Design review of a minibinder against a DNA transposition protein

The binder covers a largely helical patch on a DNA transposition protein from Alphaproteobacteria, where acidic side chains lie beside small nonpolar ones and an adjoining loop. It meets this surface with three strands and their connecting loops.

The target, possibly a single domain of the full protein: MSRRDPSTLDLFDWTPPAVVEHPDERVLRARTMRERIALAVAQVLDASDKPREQIADEMSAYLGGESVSKAMLDNYASQAKDEHTISFARMVALCAVTGDHRPLQLALDPLDRVSIDARYVGAIQEAMAREQMERLERIARAGRRQWRGRA

The starting binder: SVDDLSDPRLRELARELRRRARDHGYPNVEIVVRPSMSDPDKLVVIVIDEDTGRILATLWVPR

The predicted pose of the binder on its target:
Amino acid sequence: MSRRDPSTLDLFDWTPPAVVEHPDERVLRARTMRERIALAVAQVLDASDKPREQIADEMSAYLGGESVSKAMLDNYASQAKDEHTISFARMVALCAVTGDHRPLQLALDPLDRVSIDARYVGAIQEAMAREQMERLERIARAGRRQWRGRA
Amino acid sequence: SVDDLSDPRLRELARELRRRARDHGYPNVEIVVRPSMSDPDKLVVIVIDEDTGRILATLWVPR
Repeated sequence: MSRRDPSTLDLFDWTPPAVVEHPDERVLRARTMRERIALAVAQVLDASDKPREQIADEMSAYLGGESVSKAMLDNYASQAKDEHTISFARMVALCAVTGDHRPLQLALDPLDRVSIDARYVGAIQEAMAREQMERLERIARAGRRQWRGRA
Repeated sequence: SVDDLSDPRLRELARELRRRARDHGYPNVEIVVRPSMSDPDKLVVIVIDEDTGRILATLWVPR
């Protein structure tokens, strides 16, 4: 360690957490949407602490009327299985049971939309409200100058 | 549904799982029992927080 104060390093190394979560760059560089979807499924399955058998059973419970097997997940995650693209309903189930929502952003990117943690909706509303308050304050200040500053 | 409890073993397990969930701050849970897709000799028991839809626990038990 060439530095004497770890606290100083922490201050200079701190970066705000990302608000929008995207798939890894390799997923984004894939040529087709089908390939991007397969890579994103693989990314979610590989990043999860849950084995694929558990994810499959949990997805089946989430969907209620459909059964998902490990073999199906393996196919969805494979770029070589051109005819095995995961359905939207099963993608939602995968994201719900793993808690990894990054694949959904693939659909949102071309629509100029983003997915964020719902806890931040209030922060956006506060910022919008503060902007309007500042606008109204400017109007009120200008009006006060006009009526009080007239001879 | 575990509330249809034809198996007393599953009924007892469900009661214990509801108690543990409550002790961890989850007073409203649904317990789902299904055949395992991985092992035909097992059932999977899944505890779901009804307030958020989040899976809290997953267990495999013999049929």

All structures and changes in binding here come from a computational assessment of predicted interfaces, not from measurement. Each step mutates the parent, meaning the best binder so far.

Step 1 puts arginine in place of Ser6, lysine in place of Met37 and tyrosine in place of Trp60. Ser6 has no stable contact. Met37 lies against the target's Ser67 to Ser69, Trp60 against its Gln54, and both hydrogen-bond to its Asp57. The variant ranks worse. Tyr60 keeps the tryptophan's contacts, but Lys37 bonds only to Ser67, and the binder's Arg34 and Ser36 lose their hydrogen bonds. Those losses may explain the drop, though no single mutation can be blamed.

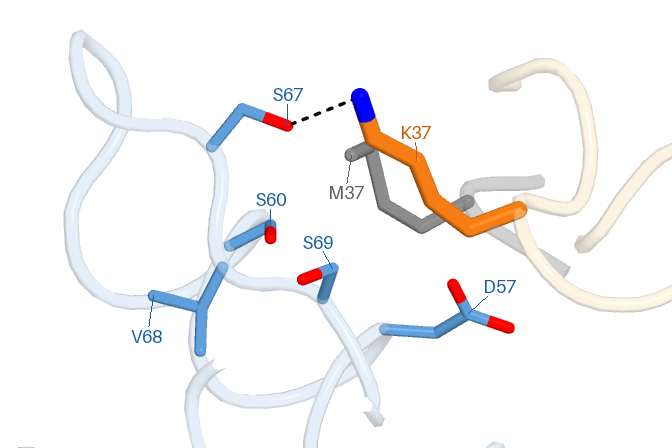
Lysine in place of Met37 near target Asp57, Ser60 and Ser67 to Ser69, with the old side chain gray, the new one orange and target residues blue. Here and below, any dashes link polar atoms that lie close in one sampled model; the text follows the consensus of the predictions, so the two can differ.

Step 2 tries methionine in place of Arg34 and leucine in place of both Ser38 and Val44. Arg34 rests on the target's Ser60 and Ala61 and hydrogen-bonds to its Ser67, while Ser38 touches target Glu53 and Val44 target Asp57. Computed binding goes down sharply. No reliable pose emerges, so it is only a guess that greasier side chains suit this polar patch poorly.

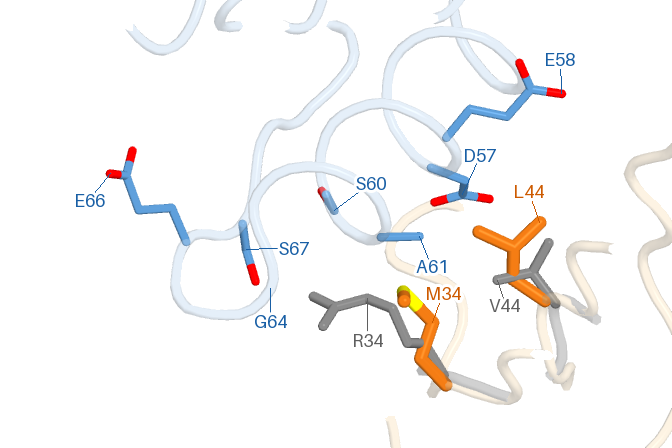
Methionine in place of Arg34 and leucine in place of Val44, laid onto the parent's pose near target Asp57, Ser60, Ala61 and Ser67.

Step 3 uses glutamine in place of Arg34, alanine in place of Ser38 and valine in place of Ile55. The first two positions have the contacts just described, and Ile55 leans on target Glu58 and Val97. This is expected to be a far weaker binder. Its placement is uncertain, but all three side chains are shorter and may no longer reach their partners.

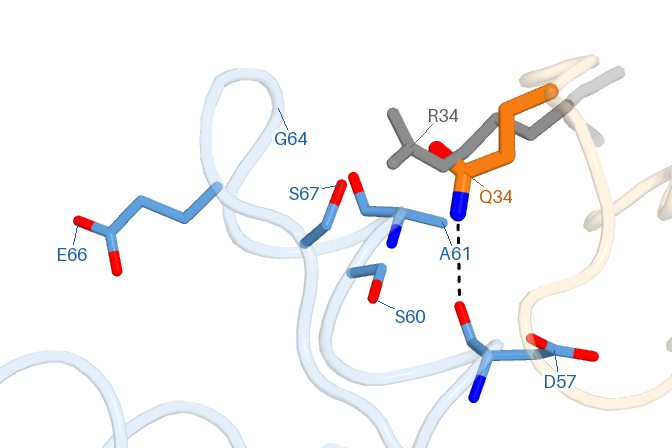
Glutamine in place of Arg34, with target Ser60, Ala61 and Ser67.

Step 4 brings arginine in place of Glu30, tyrosine in place of Leu43 and tyrosine in place of Trp60. Of these, only Trp60 steadily engages the target, at Gln54 and Asp57. The modelled interaction gets stronger, and this design becomes the parent. Tyr60 stays against Gln54 but hydrogen-bonds to target Glu58, Arg30 grazes target Ala61 and Tyr62, and Tyr43 makes no lasting contact. The binder's Val32 now meets Ala61, and its Met37 leaves the target's loop to lie on Ala56 and Asp57. Trading a negative charge for a positive one plausibly helps near an acidic surface, but that effect is not isolated.

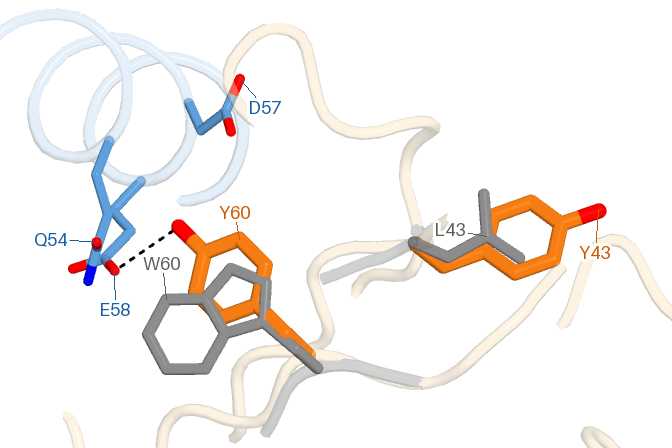
Tyrosine in place of both Trp60 and Leu43, with the old binder laid onto the new pose beside target Gln54, Asp57 and Glu58.

Step 5 puts serine in place of Val32, which sits on target Ala61, and alanine in place of Ser36, which hydrogen-bonds to target Asp57. The pair is predicted to boost binding and is carried forward. Ser32 still touches Ala61 and also bonds to its backbone, while Ala36 only brushes Asp57. The binder's Arg30 gains a bond to the backbone of target Tyr62, and its Val44 settles on Asp57. The new backbone bonds probably outweigh the one given up.

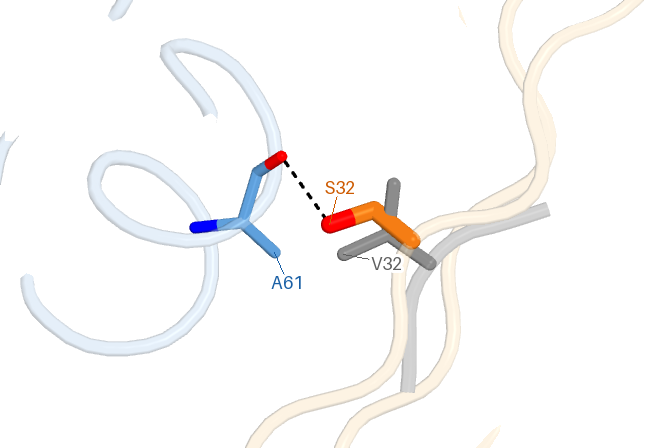
Serine in place of Val32, beside target Ala61.

Step 6 introduces lysine in place of Met37, glutamine in place of Asp39 and leucine in place of Ile46. Met37 lies on target Ala56 and Asp57, Ile46 covers target Ala61 and Tyr62, and Asp39 has no regular partner. Computed binding goes up, making this the new parent. Lys37 retains the methionine's backbone hydrogen bond to Asp57 and reaches target Glu53. Leu46 keeps the isoleucine's partners, Gln39 stays out of contact, and the binder's Val44 eases off Asp57. Adding a positive charge and removing a negative one may suit the loop to its acidic surroundings.

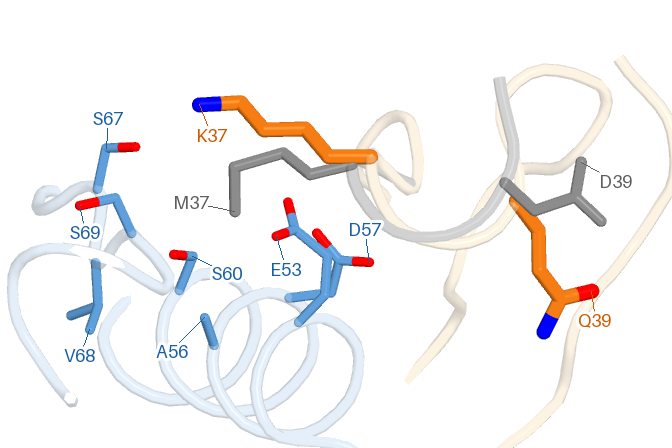
Lysine in place of Met37 and glutamine in place of Asp39, with target Glu53, Ala56 and Asp57.

Step 7 tests glutamine in place of Lys37 and glutamate in place of Ser38. Both old residues touch target Glu53, and Ser38 also meets target Gln54 and bonds to Asp57 through its hydroxyl. The result ranks worse. Both positions keep their backbone bonds to Asp57, but the hydroxyl bond is gone and Glu38 sits close to Glu53. Repulsion between these acids, with the lysine removed, is a likely cause.

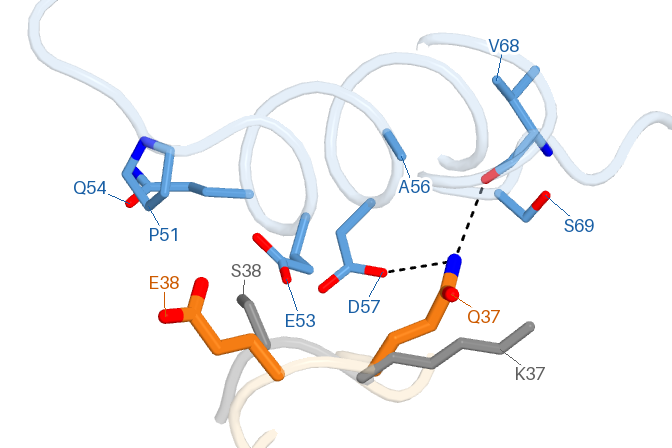
Glutamate in place of Ser38 and glutamine in place of Lys37, near target Glu53, Gln54 and Asp57.

Step 8 has serine in place of Arg30, histidine in place of Ala36 and tyrosine in place of Ser38. Arg30 bonds to the backbone of target Tyr62, Ala36 skims target Asp57, and Ser38 bonds to that same aspartate. The modelled interaction gets much weaker. His36 gains a hydrogen bond to Asp57, but Tyr38 lacks the serine's side-chain bond and Ser30 loses touch with the target. The histidine's bond apparently cannot make up for these losses.

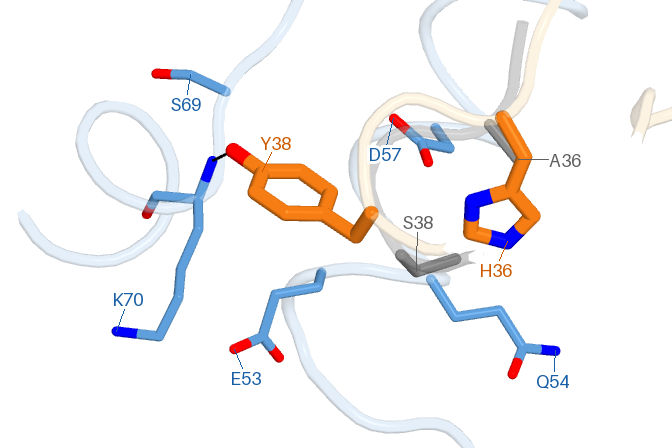
Tyrosine in place of Ser38 and histidine in place of Ala36, with target Glu53, Gln54 and Asp57.

Step 9 puts valine in place of Arg30, threonine in place of Arg34 and arginine in place of Tyr60. On the target, the old residues meet Tyr62, Ser60 with Ala61, and Gln54 with Glu58, respectively. These mutations are predicted to diminish binding. Arg60 forms salt bridges with target Asp57 and Glu58, yet the pose shifts, Val30 loses Tyr62 and Thr34 keeps only Ala61. Charge pairing seems insufficient when the first strand gives up contacts.

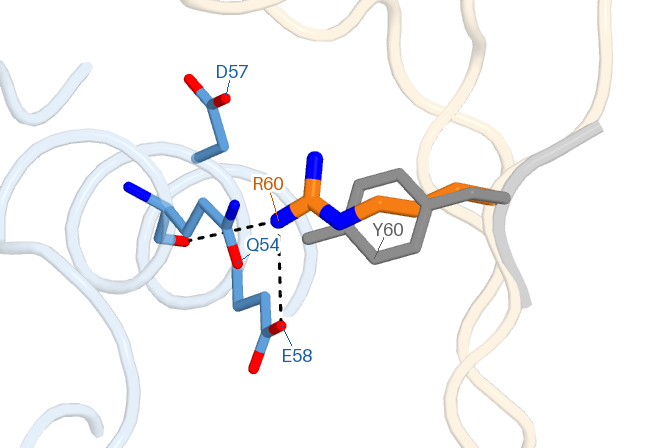
Arginine in place of Tyr60, beside target Gln54, Asp57 and Glu58.

Step 10 combines valine in place of Lys37, lysine in place of Ser38 and alanine in place of Val44. The two loop residues engage target Glu53 and Asp57, while Val44 lightly touches target Asp57, Glu58 and Ala61. The variant ranks far worse. With no dependable pose, contacts cannot explain why, although the unchanged net charge suggests that side-chain fit matters too.

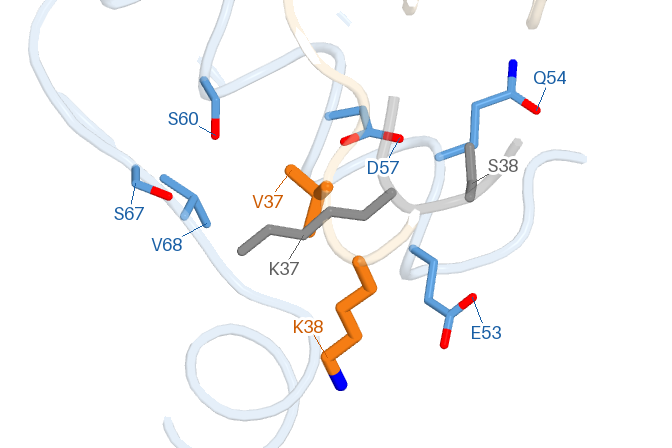
Valine in place of Lys37 and lysine in place of Ser38, near target Glu53, Gln54 and Asp57.

Step 11 tries alanine in place of Pro35, which grazes target Asp57, and glutamine in place of Tyr60, which lies across target Gln54 and Glu58 and bonds to the latter. Computed binding goes down. Ala35 has no stable contact, Gln60 scarcely reaches Gln54, and the binder's Ser38 parts from Gln54. A flexible amide probably substitutes poorly for the broad ring, and losing proline may also loosen the adjoining loop.

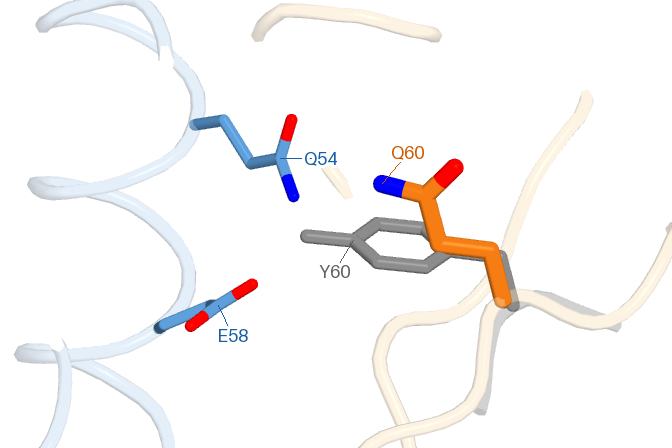
Glutamine in place of Tyr60, with target Gln54 and Glu58.

Step 12 uses histidine in place of Arg34, methionine in place of Ser38 and alanine in place of Ile48. Arg34 covers target Ser60 and Ala61, Ser38 bonds to target Asp57, and Ile48 rests on target Tyr62. The design is expected to be a weaker binder. His34 keeps the arginine's partners and Met38 reaches target Pro51, but the hydroxyl bond disappears and Ala48 falls short of Tyr62. Either loss could account for the result.

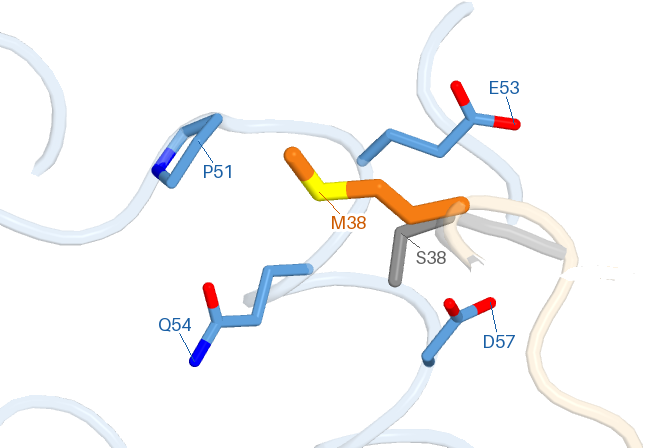
Methionine in place of Ser38, near target Pro51, Glu53, Gln54 and Asp57.

Step 13 puts tyrosine in place of both Val44 and Leu46, and serine in place of Ile55. Val44 skims the target helix, Leu46 sits on its Ala61 and Tyr62, and Ile55 nestles against target Tyr62, Ala96 and Val97. Predicted binding falls steeply. No trustworthy pose is found, but the rings may crowd the helix while serine removes nonpolar contact.

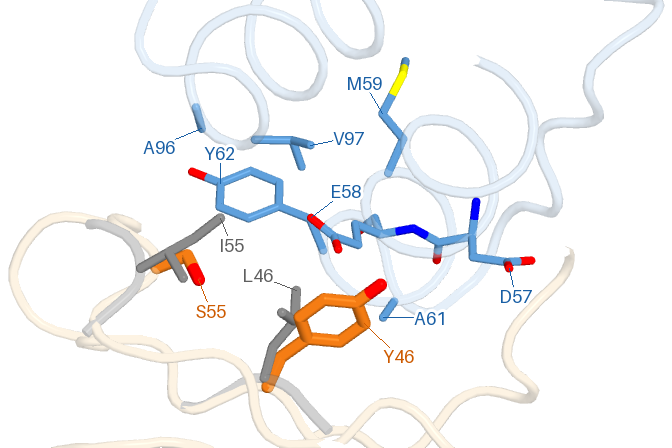
Tyrosine in place of Leu46 and serine in place of Ile55, laid onto the parent's pose by target Ala61, Tyr62, Ala96 and Val97.

Step 14 brings arginine in place of Lys37, tyrosine in place of Val44 and threonine in place of Tyr60. Lys37 meets target Glu53 and Asp57, Val44 makes only glancing contact, and Tyr60 spans target Gln54 and Glu58. It ranks far worse than the parent. Arg37 forms a salt bridge with Asp57 and Tyr44 lies on Gln54 and Asp57, but Thr60 is out of contact and the binder's Ser38 loses its hydroxyl bond. The lost contacts appear to be worth more than the new ones.

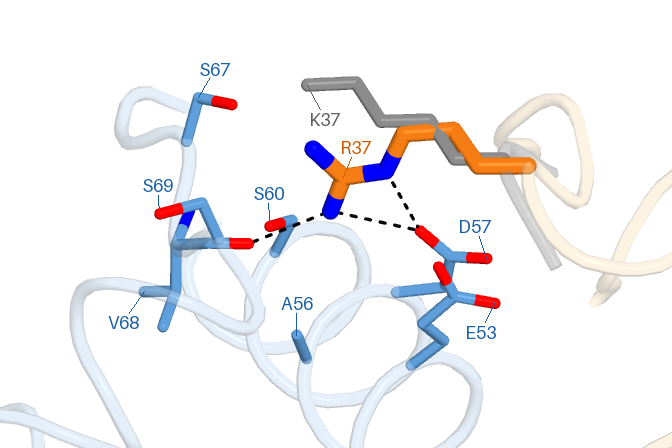
Arginine in place of Lys37, with target Glu53, Asp57 and Val68.

Step 15 tests tyrosine in place of Lys37, which lies against target Glu53, and leucine in place of Tyr60, the partner of target Gln54 and Glu58. The modelled interaction gets far weaker. Tyr37 keeps only the backbone bond to target Asp57, and Leu60 makes no lasting contact. Removing both a positive charge and the hydroxyl that bonds to Glu58 is probably costly on this acidic face.

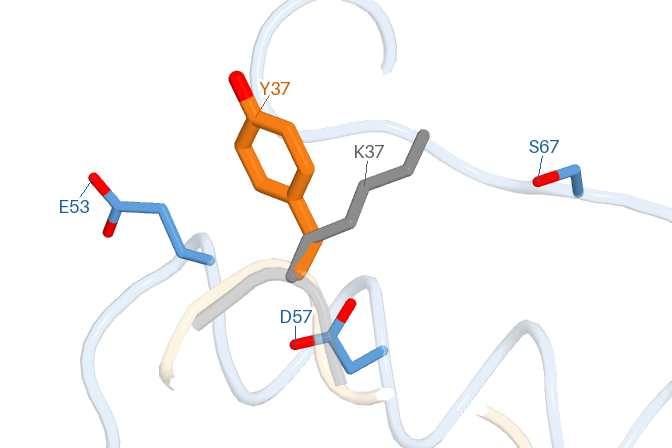
Tyrosine in place of Lys37, near target Glu53, Asp57 and Ser67.

Step 16 introduces asparagine in place of Ser32, tryptophan in place of Ile48 and leucine in place of Ile55. Ser32 holds target Ala61, both isoleucines touch target Tyr62, and Ile55 also meets target Ala96 and Val97. Computed binding goes down a long way. Asn32 bonds to the Ala61 backbone without lying against the residue, Trp48 stays on Tyr62, and Leu55 retains only Val97. The binder's Arg30 also loses its bond to Tyr62, suggesting that added bulk and altered branching spoil a close fit.

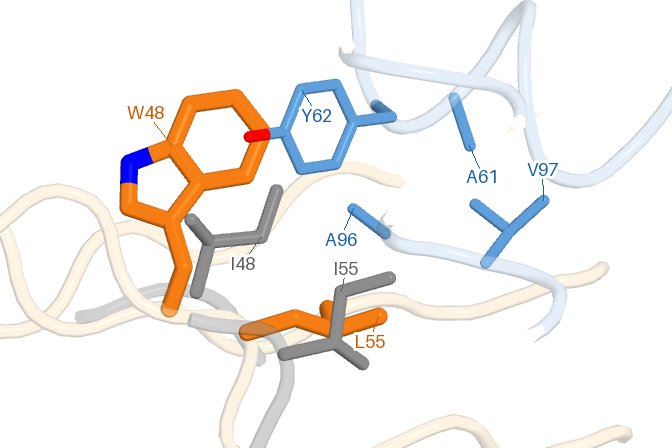
Leucine in place of Ile55 and tryptophan in place of Ile48, with target Ala61, Tyr62, Ala96 and Val97.

The best design is the one from step 6, which ranks far better than the start and has a confidently predicted interface. It carries Arg30, Ser32, Ala36, Lys37, Gln39, Tyr43, Leu46 and Tyr60, accumulated over steps 4 to 6.

Its sequence: SVDDLSDPRLRELARELRRRARDHGYPNVRISVRPAKSQPDKYVVLVIDEDTGRILATLYVPR

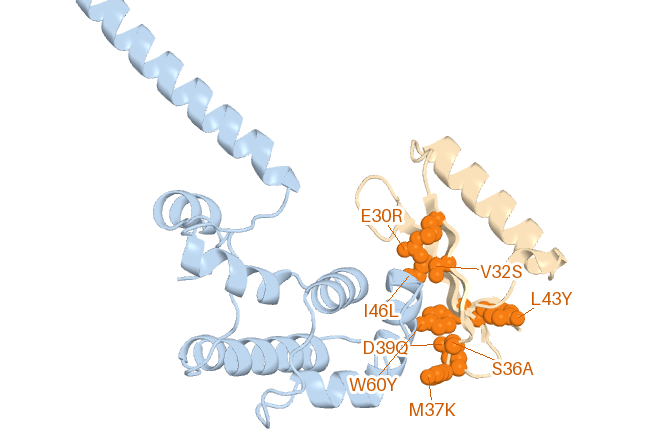
The final complex, with the target pale blue, the binder pale orange and side chains that differ from the start as orange spheres.

Every step changes several residues, so preferences at single positions are inferences. Along the target's acidic stretch from Glu53 to Glu58, the predictions favor a binder with lysine at 37, a small hydroxyl-bearing serine at 38 that bonds to Asp57, and tyrosine at 60, whose ring and hydroxyl engage Gln54 and Glu58. Context matters, since Lys37 and Tyr60 also appear in the lower-ranked variant of step 1.

Around the target's Ala61 and Tyr62, the predictions favor the binder's Arg30 and Ser32 as hydrogen-bond partners for the backbone, with a long Arg34 lying alongside. Medium aliphatic side chains suit binder positions 46, 48 and 55, which cover Tyr62 and, through Ile55, reach target Ala96 and Val97. The predictions argue against an acid near target Glu53, bulky rings on the binder's middle strand where it faces the target, and salt bridges gained at the cost of existing contacts. Every variant that replaces the binder's Arg34, Ser38, Val44 or Ile55, or gives up Tyr60, ranks below its parent.